User: What is the target?

Reply: It is a RES family NAD+ phosphorylase from Ilumatobacter sp. The site consists of strands and neighbouring loops, with a small helical contribution.

User: The binder is a nanobody, numbered sequentially along its chain rather than by an antibody scheme.

Target: MPDAPCGRDDCPIVRPGRIDKRTLHTHTLPAGTEWYRVARTEHGSTPFAPPEVGNGRFSPLHGRGHCYLAAQRSASLLESALHEAAGPNPRIYAAQLGAFFLYRLRLTDDVRLLDLRDDALGALRIHRGQLTGADALHYPCTRSVAEQLAGAKRSHGFVWTSRQGHLHAERNPDGLASEVLHHQQLDVAVVYSPDAGDSIAVVDDQPLVEGTAPIRFVVELANLLRIAIL

Starting binder: EVQLVESGGGLVQAGGSLRLSCAASGFTVSSAVSTWYRQAPGKEREWVAAIVKDGKKTYADSVKGRFTISRDNSKNTVYLQMNSLKPEDTAVYYCNVVFRRGGEPYDYYWGQGTQVTVSS

The two are predicted to dock like this:
């Protein structure tokens, strides 16, 4: 009898009721700062995906639109278009990249997030593998935790350390201080509507297709991480 | 019709100063988030400074302490004061705005840019 929403007996995910919302800290992303999103969908002027769209660590949630964002382009790419390139012989097909857009986002107001980064989880005696570092097979369980936490402490979403960025940084120490991948800027966030209101605006969007600056950045990142583009 | 016209670029010696202007029409700069970006040859366009609706200012680390963003609501203009200029500040500088009317989604607009060249 599976007790976990993912249906797996070996599920490492912390049970939703174990986290006391009152002990979580918040982290504020300042108005005016720039963030990045890589996604398959075009939303034009709106950054938020509808509540029923996607299959992510912390989305979809009932009644909430969502926008994943990252402090740097590489973290957003590794969590999306390059997500499946984490194996021992990492590769991705160029045709699959063309389904994605790189969005530049501007915060038009402060965004208040529950802090789920490694240090904050550690203070709760929760290991990253039990929530933010777990693989996609456990997303039904991580979403169940997110449903309990969303809106706590009047937050607009969550911030955590990118699993994919962390894994690639550990595997490729030569890229530690690269302009393409900054290992101390691996933070990613999810921001929910209507919780955040109008706090995020799209400033720019470009497809990941041949001849664009975003695809050139993907090639540089892939070379750094020894990901084959076929 | 929204228009952004940048001006104030040019050639300047290292250590010098320039003030860029972004004159706006078709909306009120006080109701927008205004941002200066720059793009050096062969590089990606990068964020430099932003001023949000309530006047809060934010800066990229590379320019903090040397550049100041401001706006003059009476002239509907956004400025970038650039002091202590360095050769690595050489780029085309772009004005960007985001704003919304009523209940409509945000729109964004870009100017055509103004060249800044800092010689050693």
């Amino acid at each position: 009898m599976p007790d976990a929403p993912c249906g797996r007996d070996d599920c490492p995910i912390v049970r939703p009721g174990r986290i006391d919302k009152r002990t979580l800290h918040t982290h504020t992303l300042p108005a005016g700062t720039e963030w990045y999103r890589v996604a398959r969908t075009e939303h034009g002027s709106t950054p938020f995906a509808p509540p029923e769209v996607g299959n992510g660590r912390f989305s979809p949630l009932h009644g909430r639109g969502h926008c994943y964002l990252a402090a740097q382009r590489s973290a957003s790419l590794l969590e999306s278009a390059l997500h499946e390139a984490a194996g021992p012989n990492p590769r991705i097909y160029a045709a699959q990249l063309g389904a994605f857009f790189l969005y530049r986002l501007r915060l038009t107001d402060d965004v208040r997030l529950l802090d789920l980064r490694d240090d904050a989880l550690g203070a709760l005696r929760i290991h990253r593998g039990q929530l933010t570092g777990a693989d996609a097979l456990h997303y039904p369980c991580t979403r169940s935790v997110a449903e309990q936490l969303a809106g706590a402490k009047r937050s607009h979403g969550f911030v955590w350390t990118s699993r994919q960025g962390h894994l690639h940084a550990e595997r490729n120490p030569d890229g530690l201080a690269s302009e393409v991948l900054h290992h101390q800027q691996l933070d990613v966030a999810v921001v929910y509507s209507p919780d955040a209101g109008d706090s995020i605006a799209v400033v720019d969007d470009q497809p990941l297709v041949e001849g664009t600056a975003p695809i050139r950045f993907v090639v540089e990142l892939a070379n750094l991480l020894r990901i084959a583009i076929l | 019709e929204v228009q952004l016209v940048e001006s104030g670029g040019g050639l300047v010696q290292a250590g010098g100063s320039l003030r860029l202007s972004c004159a706006a029409s078709g909306f009120t700069v006080s109701s927008a988030v205004s941002t200066w970006y720059r793009q050096a040859p062969g590089k990606e366009r990068e964020w430099v400074a932003a001023i949000v609706k309530d006047g809060k200012k934010t800066y990229a680390d590379s320019v903090k302490g040397r550049f100041t963003i401001s706006r003059d609501n009476s002239k509907n203009t956004v400025y970038l004061q650039m002091n202590s200029l360095k050769p690595e500040d050489t780029a085309v500088y772009y004005c960007n705005v985001v704003f919304r009317r009523g209940g409509e989604p945000y729109d964004y607009y870009w100017g055509q840019g103004t060249q800044v060249t800092v010689s050693s």

Reply: Every structure and binding outcome here is computed, with nothing measured. Each design is compared with the reference, the best so far, initially your starting binder.

User: Binder Val98, in CDR3, rests against target Ala201 and Val203. Does V98T weaken or strengthen the grip?

Reply: It greatly weakens the predicted grip, and no reliable pose emerges. Threonine is about valine's size, so the likely problem is its hydroxyl facing nonpolar side chains.

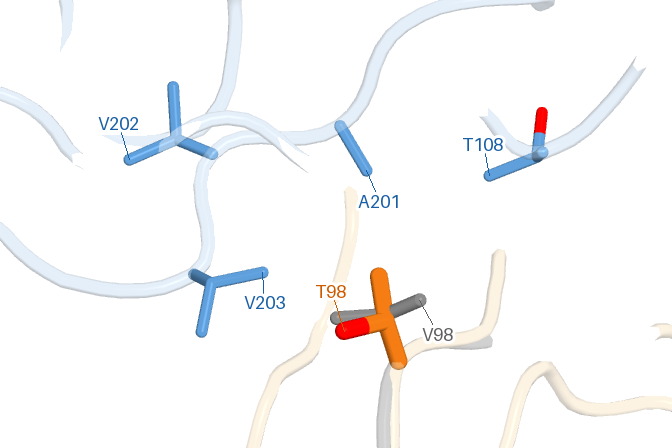
V98T overlaid on the reference pose near target Ala201 and Val203, with the old side chain gray, the new one orange and target residues blue. Dashes in these pictures mark polar contacts in a single prediction; the description keeps to bonds found in a majority of the models.

User: Binder Ala50, in CDR2, lies against target Gly32. Is the binder worse after A50D?

Reply: Yes, it is predicted to bind far worse, with no dependable placement. Aspartate probably brings too much bulk and charge to a close contact.

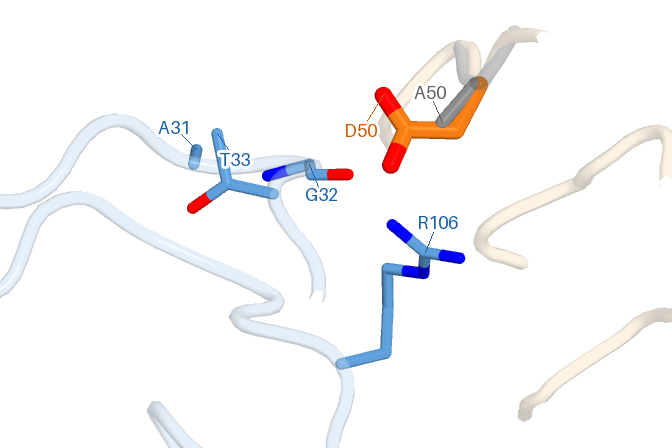
A50D overlaid on the reference pose near target Gly32 and Thr33.

User: Binder Thr35, in CDR1, touches and hydrogen-bonds to target Arg106, while binder Asp107 has no lasting contact. Does T35F with D107E gain affinity?

Reply: No, predicted affinity falls, and the new contacts are uncertain. Phenylalanine cannot keep the hydrogen bond, which may explain the loss, but neither swap is isolated.

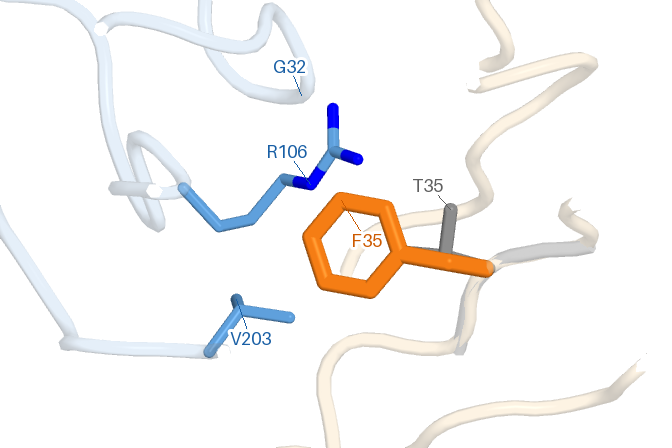
T35F overlaid on the reference pose near target Gly32 and Arg106.

User: Binder Tyr106, in CDR3, touches target Thr108, Asp198 and Ala201, hydrogen-bonding to Thr108 and the Asp198 backbone. How does Y106N, with T35I beside target Arg106, affect the favourability of binding?

Reply: Computed favourability drops sharply, leaving the pose unresolved. Asparagine may not reach the tyrosine's partners, and isoleucine lacks threonine's hydroxyl. Either could be responsible.

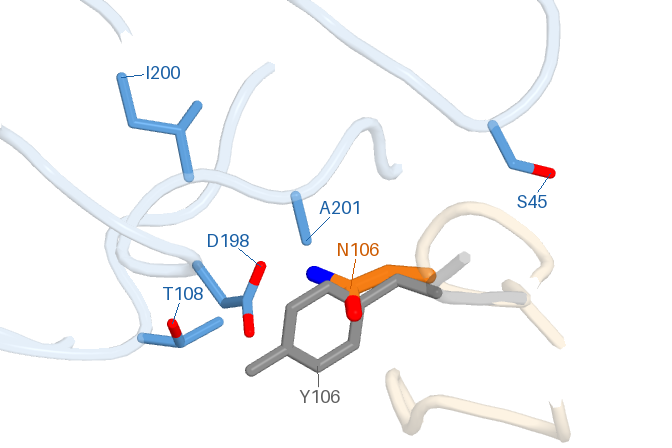
Y106N overlaid on the reference pose near target Thr108, Asp198 and Ala201.

User: Binder Lys56 forms a salt bridge with target Asp110, and binder Asn96 grazes target Val203. Would K56R with N96I bind any differently?

Reply: Yes, much more weakly in the prediction, with no trustworthy pose. Arginine keeps the charge and Asn96 has little contact to lose, so the contacts don't explain this result.

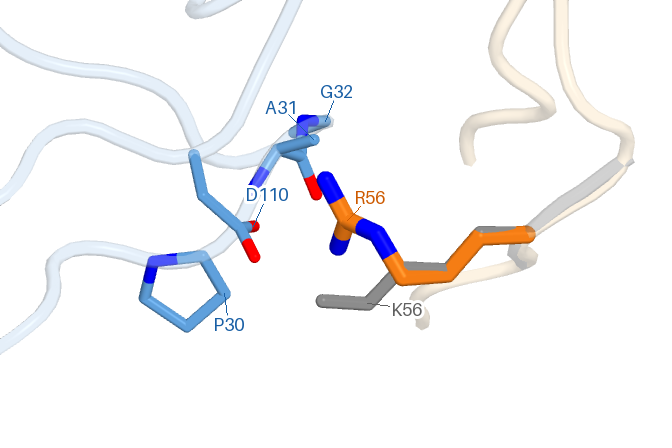
K56R overlaid on the reference pose near target Ala31 and Asp110.

User: Binder Val52 touches target Ala31. What's the verdict on V52I with Y106P, which replaces the ring beside target Thr108?

Reply: Unfavourable, with far weaker predicted binding and no settled interface. Proline removes the aromatic ring and hydroxyl and may distort CDR3, though the larger isoleucine could also contribute.

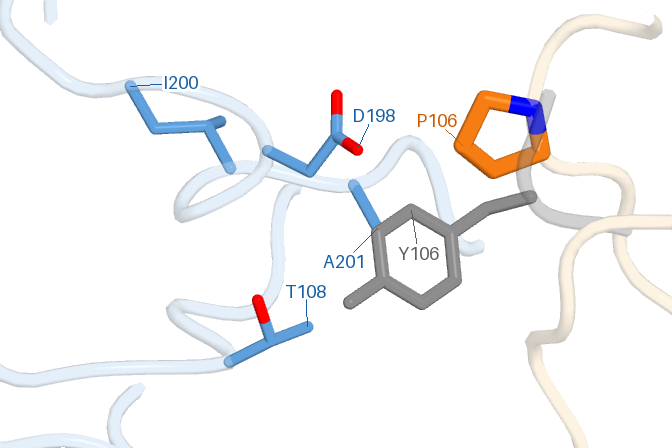
Y106P with target Thr108, Asp198 and Ala201.

User: Binder Thr58, in CDR2, hydrogen-bonds to the backbone of target Gly32. Does T58V loosen or tighten the grip?

Reply: It tightens the modelled grip, and this design becomes the reference. Val58 nestles against Gly32, while binder Trp47 loses contact with target Thr33. Perhaps the old hydrogen bond did not repay the cost of taking a hydroxyl out of water, so a similarly shaped nonpolar group does better.

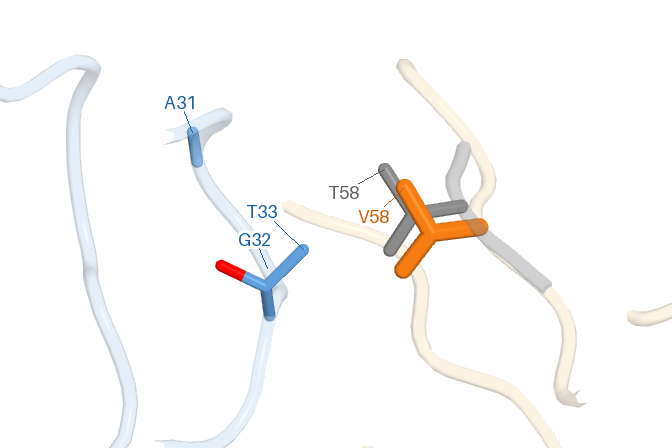
T58V with target Ala31, Gly32 and Thr33.

User: Binder Val33, in CDR1, contacts target Arg106 and Thr108. Is V33L, with V52T beside target Ala31, worse than the new reference?

Reply: Yes, it is expected to bind far worse, and its placement is unclear. Leucine might crowd the interface, or threonine might spoil a nonpolar contact.

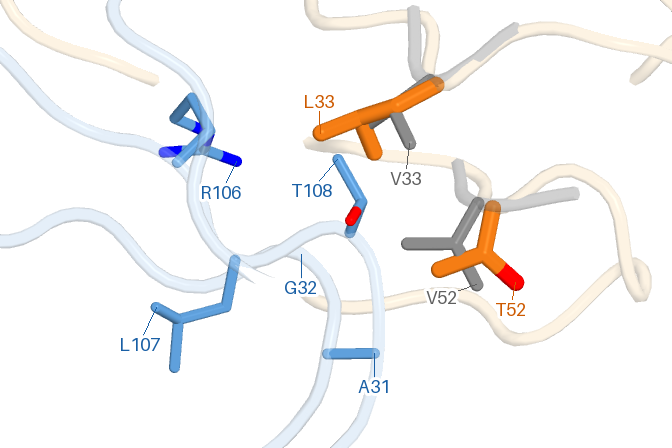
V33L and V52T with target Ala31, Arg106 and Thr108.

User: Is V33L alone, at that same contact with target Arg106 and Thr108, a gain-of-affinity swap?

Reply: No, predicted affinity drops steeply, again without a reliable pose. Leucine is enough to harm this reference, possibly because it reaches farther than the space allows.

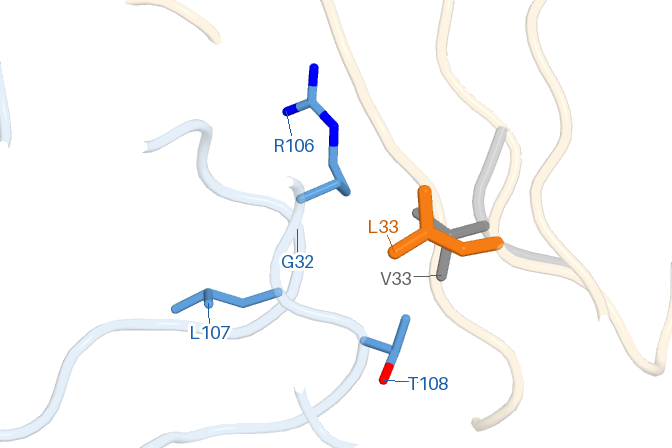
V33L with target Gly32, Arg106 and Thr108.

User: Binder Tyr108, in CDR3, lies along target Val202, Val203 and Asp204 and hydrogen-bonds to Asp205. How does pairing Y108E with V33L affect the favourability of binding?

Reply: It goes up in the prediction, and both swaps join T58V in the reference. Glu108 forms a salt bridge with target Arg104 and still touches Val203. Leu33 meets target Gly32 and Arg106.

Other contacts shift too. Binder Trp47 leaves target Glu34, regains Thr33 and hydrogen-bonds to the Gly32 backbone. Binder Val98 loses target Ala201. Binder Arg45 loses its backbone hydrogen bond to target Arg104, and their positive charges now sit close together.

Since V33L alone fares badly, Y108E accounts for the reversal. Its salt bridge may settle the binder in a position that accommodates leucine. Whether leucine itself then helps is unknown.

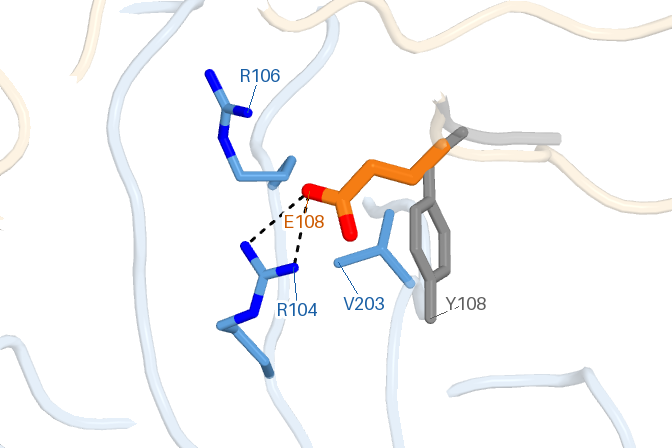
Y108E near target Arg104 and Val203, with the previous binder overlaid on the new pose.

User: Binder Thr35 still hydrogen-bonds to target Arg106. Would T35Y leave it binding any differently?

Reply: Yes, far more weakly as modelled, with no clear pose. Tyrosine has a hydroxyl, but on a long, bulky ring. Together with the phenylalanine and isoleucine designs, this suggests the position needs a small polar side chain.

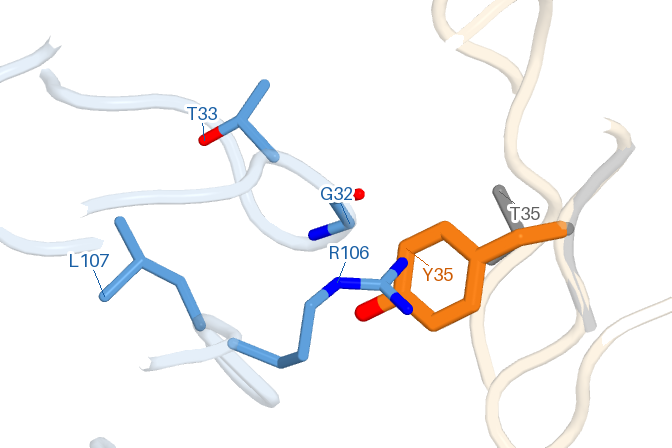
T35Y overlaid on the reference pose near target Gly32 and Arg106.

User: Binder Val98 now leans on target Val203. What's the verdict on V98N?

Reply: Unfavourable, with much weaker computed binding and unresolved contacts. As with threonine, a polar group probably suits this hydrophobic spot poorly.

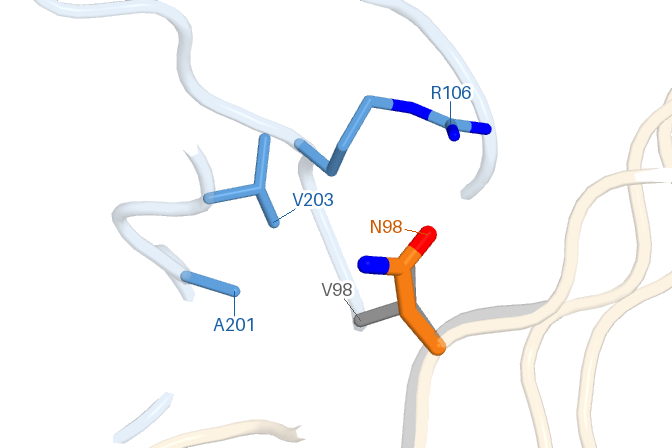
V98N overlaid on the reference pose near target Ala201 and Val203.

User: Does V98A, at the same contact with target Val203, weaken or strengthen the grip?

Reply: It weakens the predicted grip severely, and no convincing pose appears. Alanine is nonpolar but smaller, so filling the space seems to matter too.

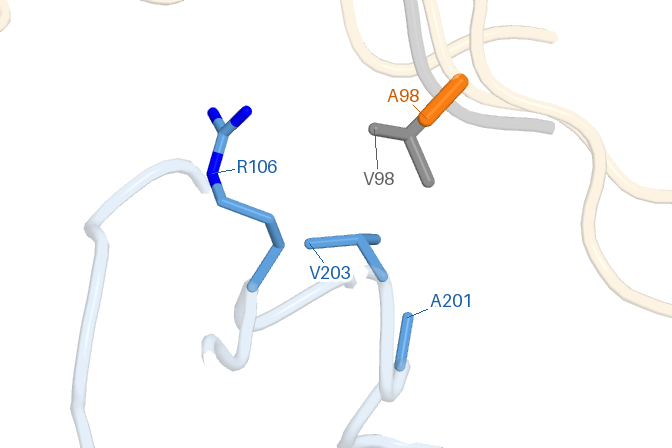
V98A overlaid on the reference pose near target Ala201 and Val203.

User: Binder Phe99 has no consistent target contact, while binder Glu108 pairs with target Arg104 and touches Val203. Is the binder worse after F99Y with E108Y?

Reply: Yes, predicted binding is far worse, and the pose is uncertain. This removes the salt bridge and restores the Leu33 and Tyr108 combination that fares poorly with V33L alone. That is the likely cause, although F99Y may contribute.

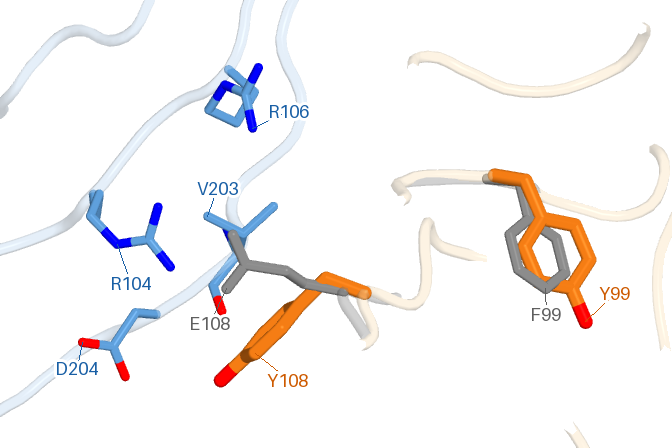
E108Y and F99Y overlaid on the reference pose near target Arg104 and Val203.

User: Which design is best overall?

Reply: The one carrying V33L, T58V and Y108E. It is predicted to bind far better than the start, with a confidently modelled interface.

Final binder: EVQLVESGGGLVQAGGSLRLSCAASGFTVSSALSTWYRQAPGKEREWVAAIVKDGKKVYADSVKGRFTISRDNSKNTVYLQMNSLKPEDTAVYYCNVVFRRGGEPYDEYWGQGTQVTVSS

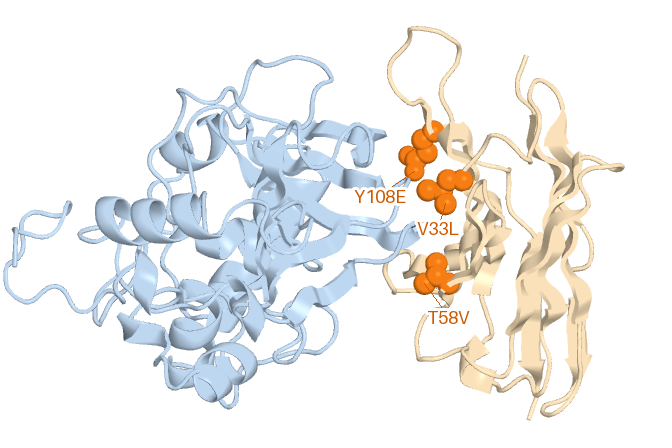
The final complex, with the target pale blue, the binder pale orange and side chains that differ from the start as orange spheres.

User: What does this target want from a binder?

Reply: The predictions favour compact nonpolar side chains against target Ala31 and Gly32, supplied by binder Ala50, Val52 and Val58. Against target Val203, they favour valine at binder position 98 over smaller or polar replacements.

Target Arg106 takes hydrogen bonds from binder Thr35, Tyr37 and Asn96. Binder Trp47 covers target Gly32 and Thr33, and binder Tyr106 reaches target Thr108, Asp198 and Ala201. Opposite charges complete the interface: binder Glu44, Lys56, Arg100 and Glu108 pair with target Arg73, Asp110, Asp198 and Arg104, respectively. Of these pairs, only Glu108 has its contribution isolated by a comparison.

The predictions argue against aspartate at binder position 50, a bulky ring at 35, and Leu33 alongside Tyr108. They also favour keeping Tyr106, though that evidence comes only from paired swaps.